# Antibody Fv substitutions against a staphylococcal GRAM domain-containing protein

This site on a GRAM domain-containing protein from Staphylococcus poses a mixed chemical problem. Aromatic and aliphatic side chains lie among polar loops, acidic residues and basic ones, so a binder has to cover nonpolar surface without stranding polar groups. All structures and binding effects here are computed from modelled interfaces rather than measured.

Target sequence: MNIDFNNPVFVIQATLKYSLSQSIAGDLILLSDRIYFKTSDGAKLPKFENEFLFSDIKNIKMGLALTCYRIVVMDKDGETWIFNSINRKRGKQFIELYNEIQ

Starting Fv: VH: QVQLVQSGAEVKKPGASVKVSCKASGYTFTHYSINWMRQAPGQGLEWMGWIRPIFGFSKYADKFQGRVTFTLDTSISTAYMELSRLRSDDTAVYYCARPRNNMSGLGYWGQGTLVTVSS VL: DVVMTQSPLSLPVTLGQPASISCRSSQSLEDFLGINHLHWYLQKPGQSPQLLIYKASWRASGVPDRFSGSGSGTDFTLKISRVEAEDVGVYYCMQSFTEVPTFGQGTKLEIK

The two are predicted to dock like this:
């Protein structure tokens, strides 16, 4: 099945914490049945993509980090995915929309 | 199904080099690091380092710095570990492993590659 | 490097009895979310290590519920409620809190 990126519910810029020392800038995309992350267009690194079906999400939280906001997605296996550099207003809206459709 | 399949056993003489392969399948190769460990006969597990495919960055344990090199062939989802200037105490089983998440436990292990260094 | 210390190093156990293995780290392994980056592996004779417990207390897929992990900060415990013959092997703890993962020395579990 193809993911329909033409009709996202909401899109925010985010920086995925790939590892303790490396991060990947991209877009966090809210769709009707999943959250999707992909590398920003024009990035020089190979593409990075990942998806989180709503059924595989145990919890999602937004919180203040040291210098900016973050969104944390916990999957049902207890693994955490940390998205930094979240705009406060847009991140809050992302979470509100997620809670409405999940 | 995530799978890591390593190259077969090797017998080497002191002073030689060995290159062990680790072919990954069942996941997107660039999403996760590949860690390398070894285990000498009757001994515990020893972490040698990791490589992160999307960046091509490597970290080596201090003990192996200058003798070990990690490389990749992303077109075939394969990682390589090359250890040079072999000596008899390099005799061990060498493992590749992928974490569950890059900041979590090593969930998937290769079958191991025995490297024997003898004159 | 973070030093991981296991005890005991040798653990003879009677079948059907409980077993307990301790792992202590030279620094806290707890992150800002309260998650402890401590993992347990079993290496059965002649096999590759297998992940048993991740993040201190989560059982990996297919691991029987007689295995449990607990602890936080610097002190961690792996428990087996009733030891079975298939549990024989060497148990390792490992931290992934730093960029340089480190293993404990191993605990060899044997049936008496």
């Amino acid at each position: 099945m193809n993911i329909d990126f033409n009709n996202p519910v909401f899109v925010i810029q985010a920086t995925l914490k790939y590892s303790l020392s490396q991060s990947i800038a991209g877009d966090l995309i809210l769709l009707s049945d999943r959250i999707y992350f992909k590398t920003s267009d024009g990035a020089k690194l190979p593409k990075f993509e990942n998806e989180f079906l709503f059924s595989d999400i145990k919890n999602i939280k937004m919180g203040l980090a040291l210098t900016c906001y973050r969104i944390v997605v916990m999957d049902k296996d207890g693994e955490t995915w940390i998205f930094n550099s979240i705009n406060r207003k847009r991140g809050k809206q992302f979470i509100e929309l997620y809670n409405e459709i999940q | 199904q995530v799978q890591l399949v390593q190259s077969g056993a090797e017998v080497k003489k002191p002073g030689a080099s060995v290159k062990v392969s680790c072919k990954a399948s069942g996941y997107t190769f660039t999403h996760y690091s590949i860690n390398w460990m070894r285990q000498a006969p009757g001994q515990g597990l020893e972490w040698m380092g990791w490589i992160r495919p999307i960046f091509g960055f490597s970290k080596y344990a201090d003990k192996f710095q200058g003798r070990v090199t990690f490389t990749l062939d992303t077109s075939i989802s394969t990682a390589y570990m090359e250890l040079s200037r072999l000596r008899s105490d390099d005799t061990a089983v060498y493992y590749c492993a992928r974490p569950r998440n890059n900041m979590s436990g090593l969930g998937y292990w290769g079958q191991g590659t025995l490297v024997t260094v003898s004159s | 490097d973070v030093v991981m210390t296991q005890s005991p190093l040798s653990l003879p156990v009677t079948l059907g009895q409980p077993a307990s293995i301790s792992c202590r780290s030279s620094q806290s392994l707890e992150d800002f979310l309260g998650i402890n980056h401590l993992h347990w592996y079993l290496q059965k004779p002649g096999q590759s290590p297998q992940l048993l417990i991740y993040k201190a207390s989560w059982r990996a897929s297919g691991v029987p519920d007689r295995f449990s992990g607990s602890g936080s900060g610097t002190d961690f415990t792996l428990k087996i409620s009733r030891v079975e013959a298939e549990d024989v092997g060497v148990y390792y703890c490992m931290q992934s809190f730093t960029e340089v993962p480190t293993f404990g020395q191993g605990t060899k579990l044997e049936i008496k």

HC and LC mark the binder's heavy and light chains, and residues without a prefix belong to the target. Numbering is sequential along each chain. Each mutant is built on and compared with the baseline, the best design so far.

Mutant 1. With LC F32Y and LC F97M, the modelled interaction gets much stronger. In CDR-L1, LC Y32 still lies against R70 and adds a hydrogen bond to it, while giving up I82. LC residue 97, in CDR-L3, only grazes L20 before and after. The hydrogen bond is the visible gain, but this pair cannot separate the contributions. Both substitutions enter the baseline.

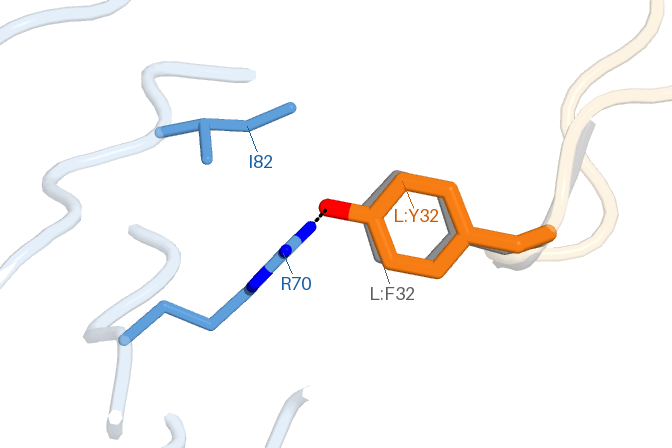
LC F32Y beside R70 and I82, with the old side chain gray, the new one orange and target residues blue. These views use one predicted model apiece and draw its polar contacts as dashes; the text follows the consensus of the predictions, so the two can differ.

Mutant 2. HC I54F with LC T98F is predicted to be severely damaging. In CDR-H2, HC I54 rests against Y18, P46 and F48, and phenylalanine extends these contacts to I24, L45 and K47. LC residue 98 stays marginal to L20, while HC N102 loses its hydrogen bond to Y18. Either ring may crowd its surroundings, so wider contact need not mean better fit.

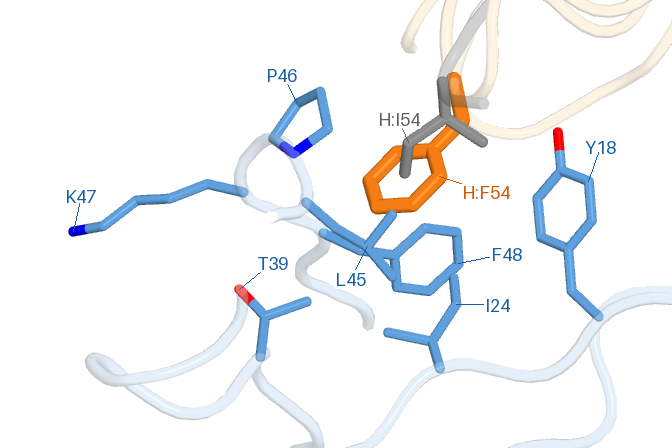
HC I54F among Y18, I24, L45, P46, K47 and F48.

Mutant 3. LC Y54K plus LC K55T is predicted to be tolerated, with essentially no change. In CDR-L2, LC T55 loses the salt bridge to E79, but the new lysine at the adjacent framework position bridges to both D77 and E79. The relocated charge plausibly compensates. The baseline is unchanged.

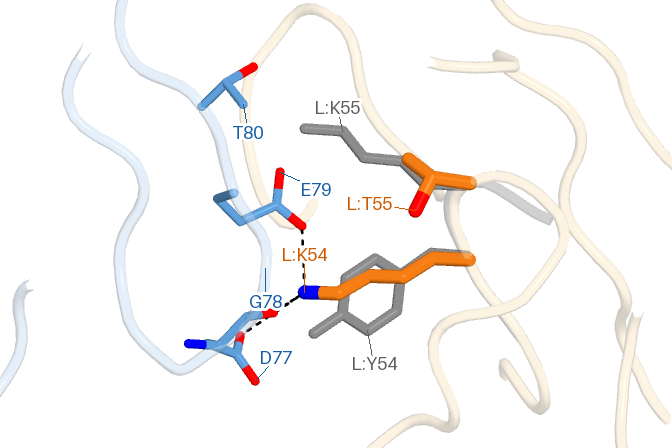
LC Y54K and LC K55T beside D77, G78, E79 and T80.

Mutant 4. The reversion LC M97F is predicted to diminish binding sharply. Either residue merely brushes L20, so direct contacts do not explain the result. Methionine evidently matters in this baseline, perhaps through packing within the antibody, and it stays.

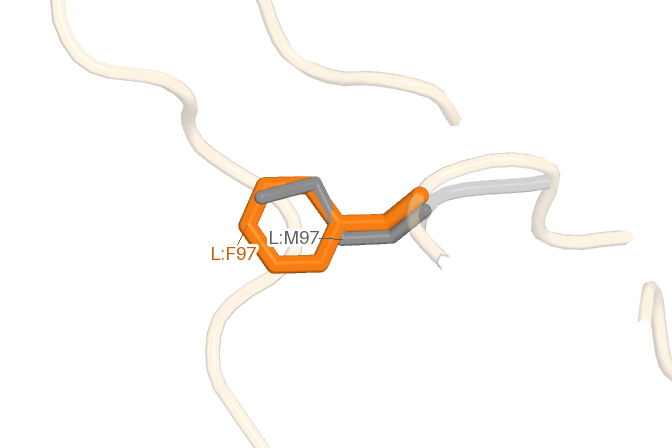
LC M97F, with no target residue near enough to draw.

Mutant 5. Combining HC F57L and LC K55E makes the modelled interaction weaker. Leucine in CDR-H2 scarcely reaches Q22, which the ring had touched. LC E55 loses the salt bridge to E79 and brings negative charge toward an acidic patch. Either change could be responsible.

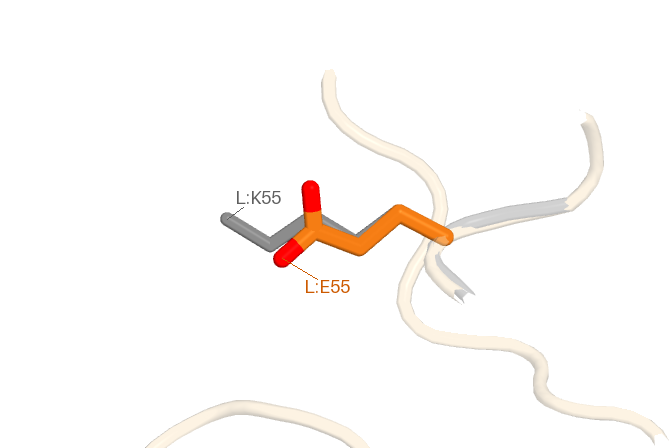
LC K55E, with the old binder laid onto the new pose and no target residue near enough to draw.

Mutant 6. An Fv carrying HC F55T and LC E99W is far less likely to bind, by the model. In the baseline, HC F55 in CDR-H2 sits against Y18, Q22, I24 and L45, while LC E99 in CDR-L3 touches L20 and hydrogen-bonds to S21. The mutant cannot be placed reliably, so the loss of these contacts is only an inference.

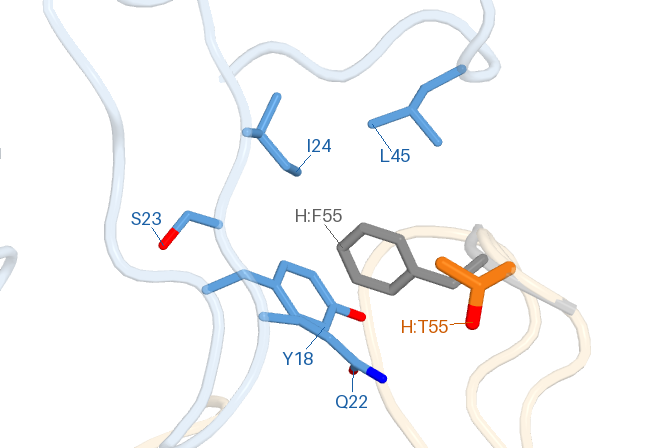
HC F55T laid onto the earlier pose, near Y18, Q22, S23, I24 and L45.

Mutant 7. HC M103S and LC Y54M are together predicted to destabilize the complex greatly. They remove a CDR-H3 methionine lying along K17 and S19, and a tyrosine that touches E79 and hydrogen-bonds to the D77 backbone. No dependable arrangement emerges. Serine may be too short, and methionine lacks the tyrosine hydroxyl.

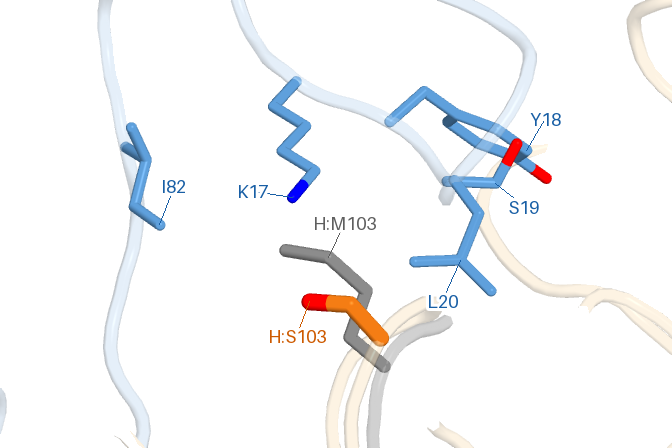
HC M103S near K17, Y18, S19, L20 and I82.

Mutant 8. LC Y32D is predicted to boost binding. Ring contact and a hydrogen bond with R70 give way to a salt bridge, and neighboring LC L33 now touches R70 too. This single substitution suggests that the arginine is better served by an opposite charge than by a ring. LC D32 joins the baseline.

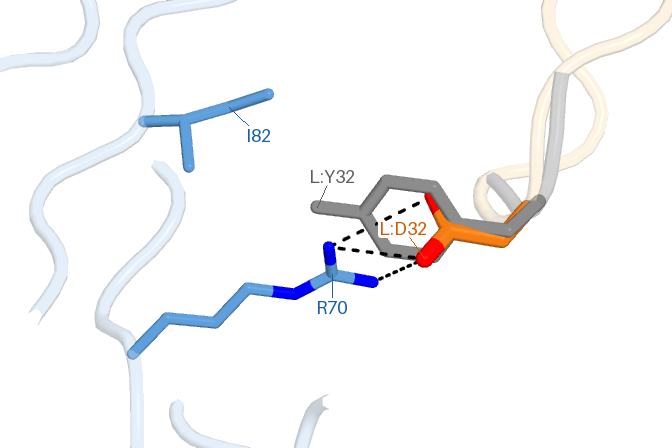
LC Y32D beside R70 and I82.

Mutant 9. With HC F55W and LC K55Y, the modelled interaction gets weaker. Tryptophan keeps Y18, Q22 and I24 and also reaches L45. LC Y55 touches G78 and E79 but replaces the E79 salt bridge with a hydrogen bond. Lost charge or excess bulk may outweigh the added contact.

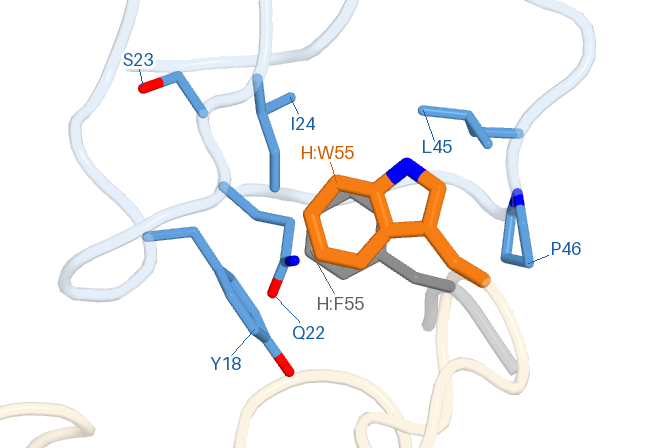
HC F55W among Y18, Q22, S23, I24, L45 and P46.

Mutant 10. Pairing HC F55P with HC R100S is predicted to be highly damaging. The ring against Y18, Q22 and I24 disappears, as does the CDR-H3 arginine that pairs with E79. Proline might also distort CDR-H2, but the mutant's placement is too uncertain to assign new contacts.

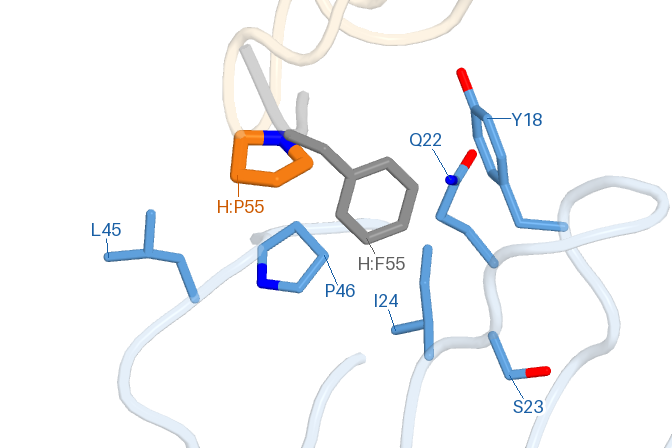
HC F55P laid onto the earlier pose, near Y18, Q22, I24 and L45.

Mutant 11. HC R100S with LC K55E leaves the Fv much less likely to bind, by the model. Both original residues form salt bridges with E79, and no convincing binding geometry appears without them. Replacing these cations with a neutral group and an acid probably turns attraction into repulsion.

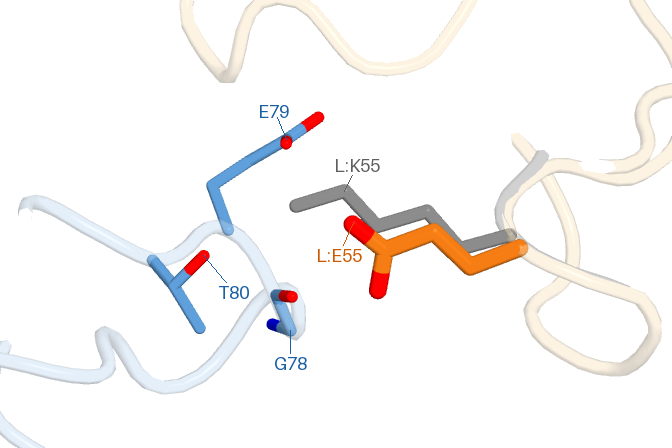
LC K55E laid onto the earlier pose, near G78, E79 and T80.

Mutant 12. HC H31Q and HC F57V leave predicted binding about the same. In CDR-H1, glutamine preserves the backbone hydrogen bond to Y18 and the F48 contact, and exchanges packing against E49 for a hydrogen bond to its backbone. HC V57 hardly reaches Q22, suggesting that the ring there is dispensable. Neither substitution is kept.

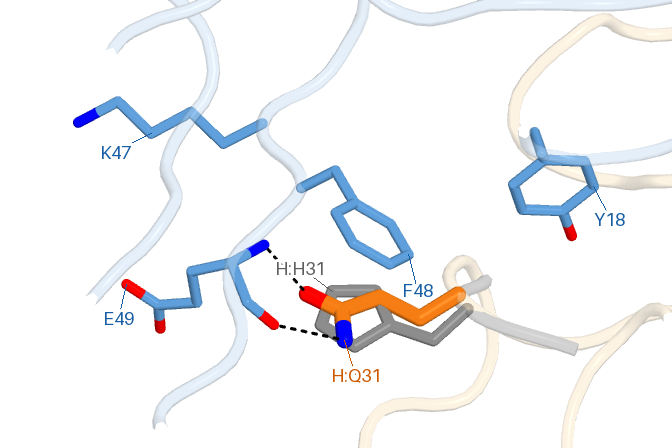
HC H31Q beside Y18, K47, F48 and E49.

Mutant 13. HC F55T alone is predicted to destabilize the complex severely. Threonine hydrogen-bonds to Q22 but gives up the ring's packing against Y18, Q22 and I24. A small polar group apparently cannot replace coverage of this largely nonpolar patch.

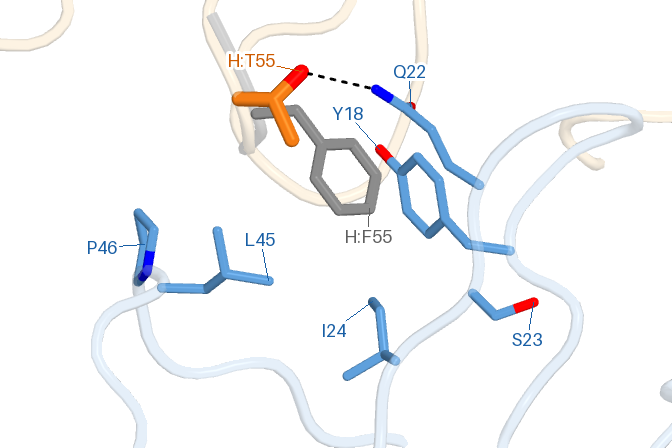
HC F55T among Y18, Q22, S23, I24, L45 and P46.

Mutant 14. HC I54A together with LC Y54G is predicted to diminish binding. Alanine retains Y18 but loses P46 and F48, while glycine forfeits the D77 hydrogen bond and the E79 contact. Both truncations probably leave gaps, though their separate costs are unknown.

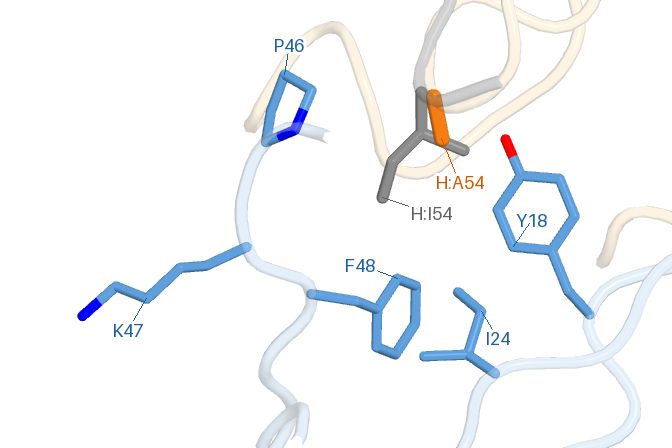
HC I54A near Y18, I24, P46, K47 and F48.

Mutant 15. With HC F57T and HC N102L, the modelled interaction gets stronger. Threonine hydrogen-bonds to Q22, where phenylalanine only leaned against it. In CDR-H3, leucine surrenders a hydrogen bond to Y18 but nestles against both Y18 and W81. Each seems well matched to its neighbors, though neither is tested alone. Both enter the baseline.

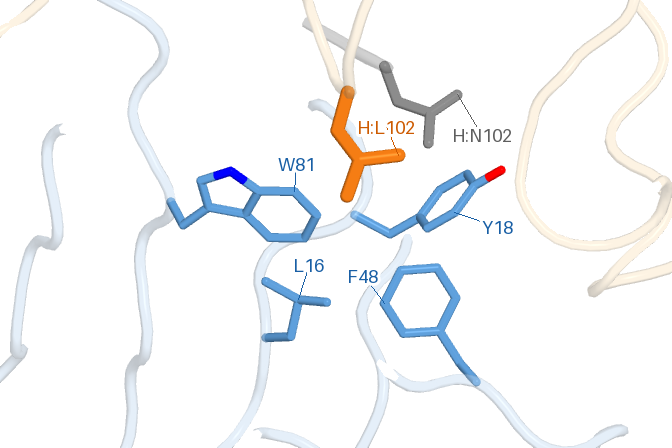
HC N102L among L16, Y18, F48 and W81.

Mutant 16. HC F55V plus LC K55N is predicted to be damaging. Valine keeps Q22 but loses Y18, S23, I24 and L45. Asparagine trades the E79 salt bridge for a hydrogen bond to the G78 backbone. Reduced nonpolar coverage and lost charge may both contribute, and the baseline stands.

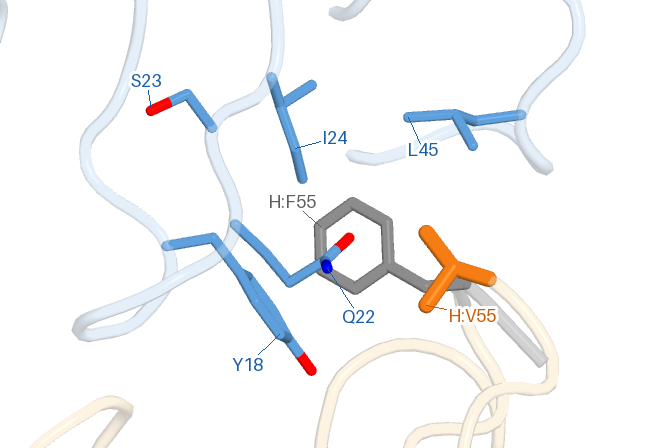
HC F55V near Y18, Q22, S23, I24 and L45.

The best design overall is mutant 15, predicted to bind far more strongly than the start. Relative to the start, it carries HC F57T, HC N102L, LC F32D and LC F97M.

Final Fv: VH: QVQLVQSGAEVKKPGASVKVSCKASGYTFTHYSINWMRQAPGQGLEWMGWIRPIFGTSKYADKFQGRVTFTLDTSISTAYMELSRLRSDDTAVYYCARPRNLMSGLGYWGQGTLVTVSS VL: DVVMTQSPLSLPVTLGQPASISCRSSQSLEDDLGINHLHWYLQKPGQSPQLLIYKASWRASGVPDRFSGSGSGTDFTLKISRVEAEDVGVYYCMQSMTEVPTFGQGTKLEIK

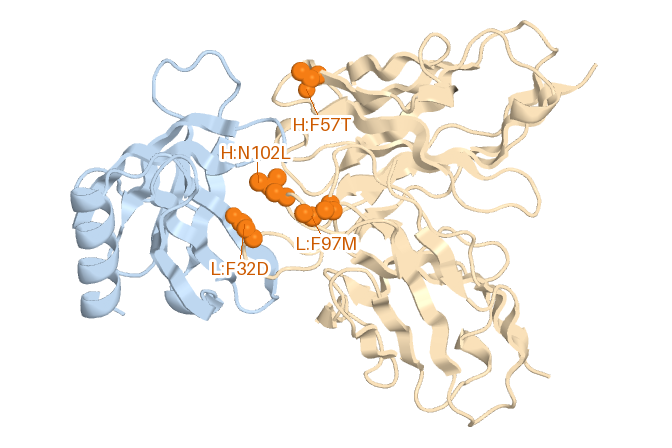
The final complex, with the target pale blue, the binder pale orange and side chains that differ from the start as orange spheres.

For this target, the predictions favor fitted nonpolar side chains around Y18: phenylalanine at HC 55, reaching I24, and, on evidence from paired substitutions, isoleucine at HC 54 against P46 and F48. Leucine at HC 102 beside W81 is favored jointly with a hydrogen-bonding threonine at HC 57 facing Q22.

They also favor complementary charges, with aspartate at LC 32 opposite R70 and cations at HC 100 and LC 55 opposite E79, although lysine at LC 54 may stand in for the latter. Methionine is preferred to phenylalanine at LC 97 despite minimal target contact. The predictions argue against shrinking HC F55, stripping positive charge from around E79, and assuming that a larger ring fits better because it touches more of the target.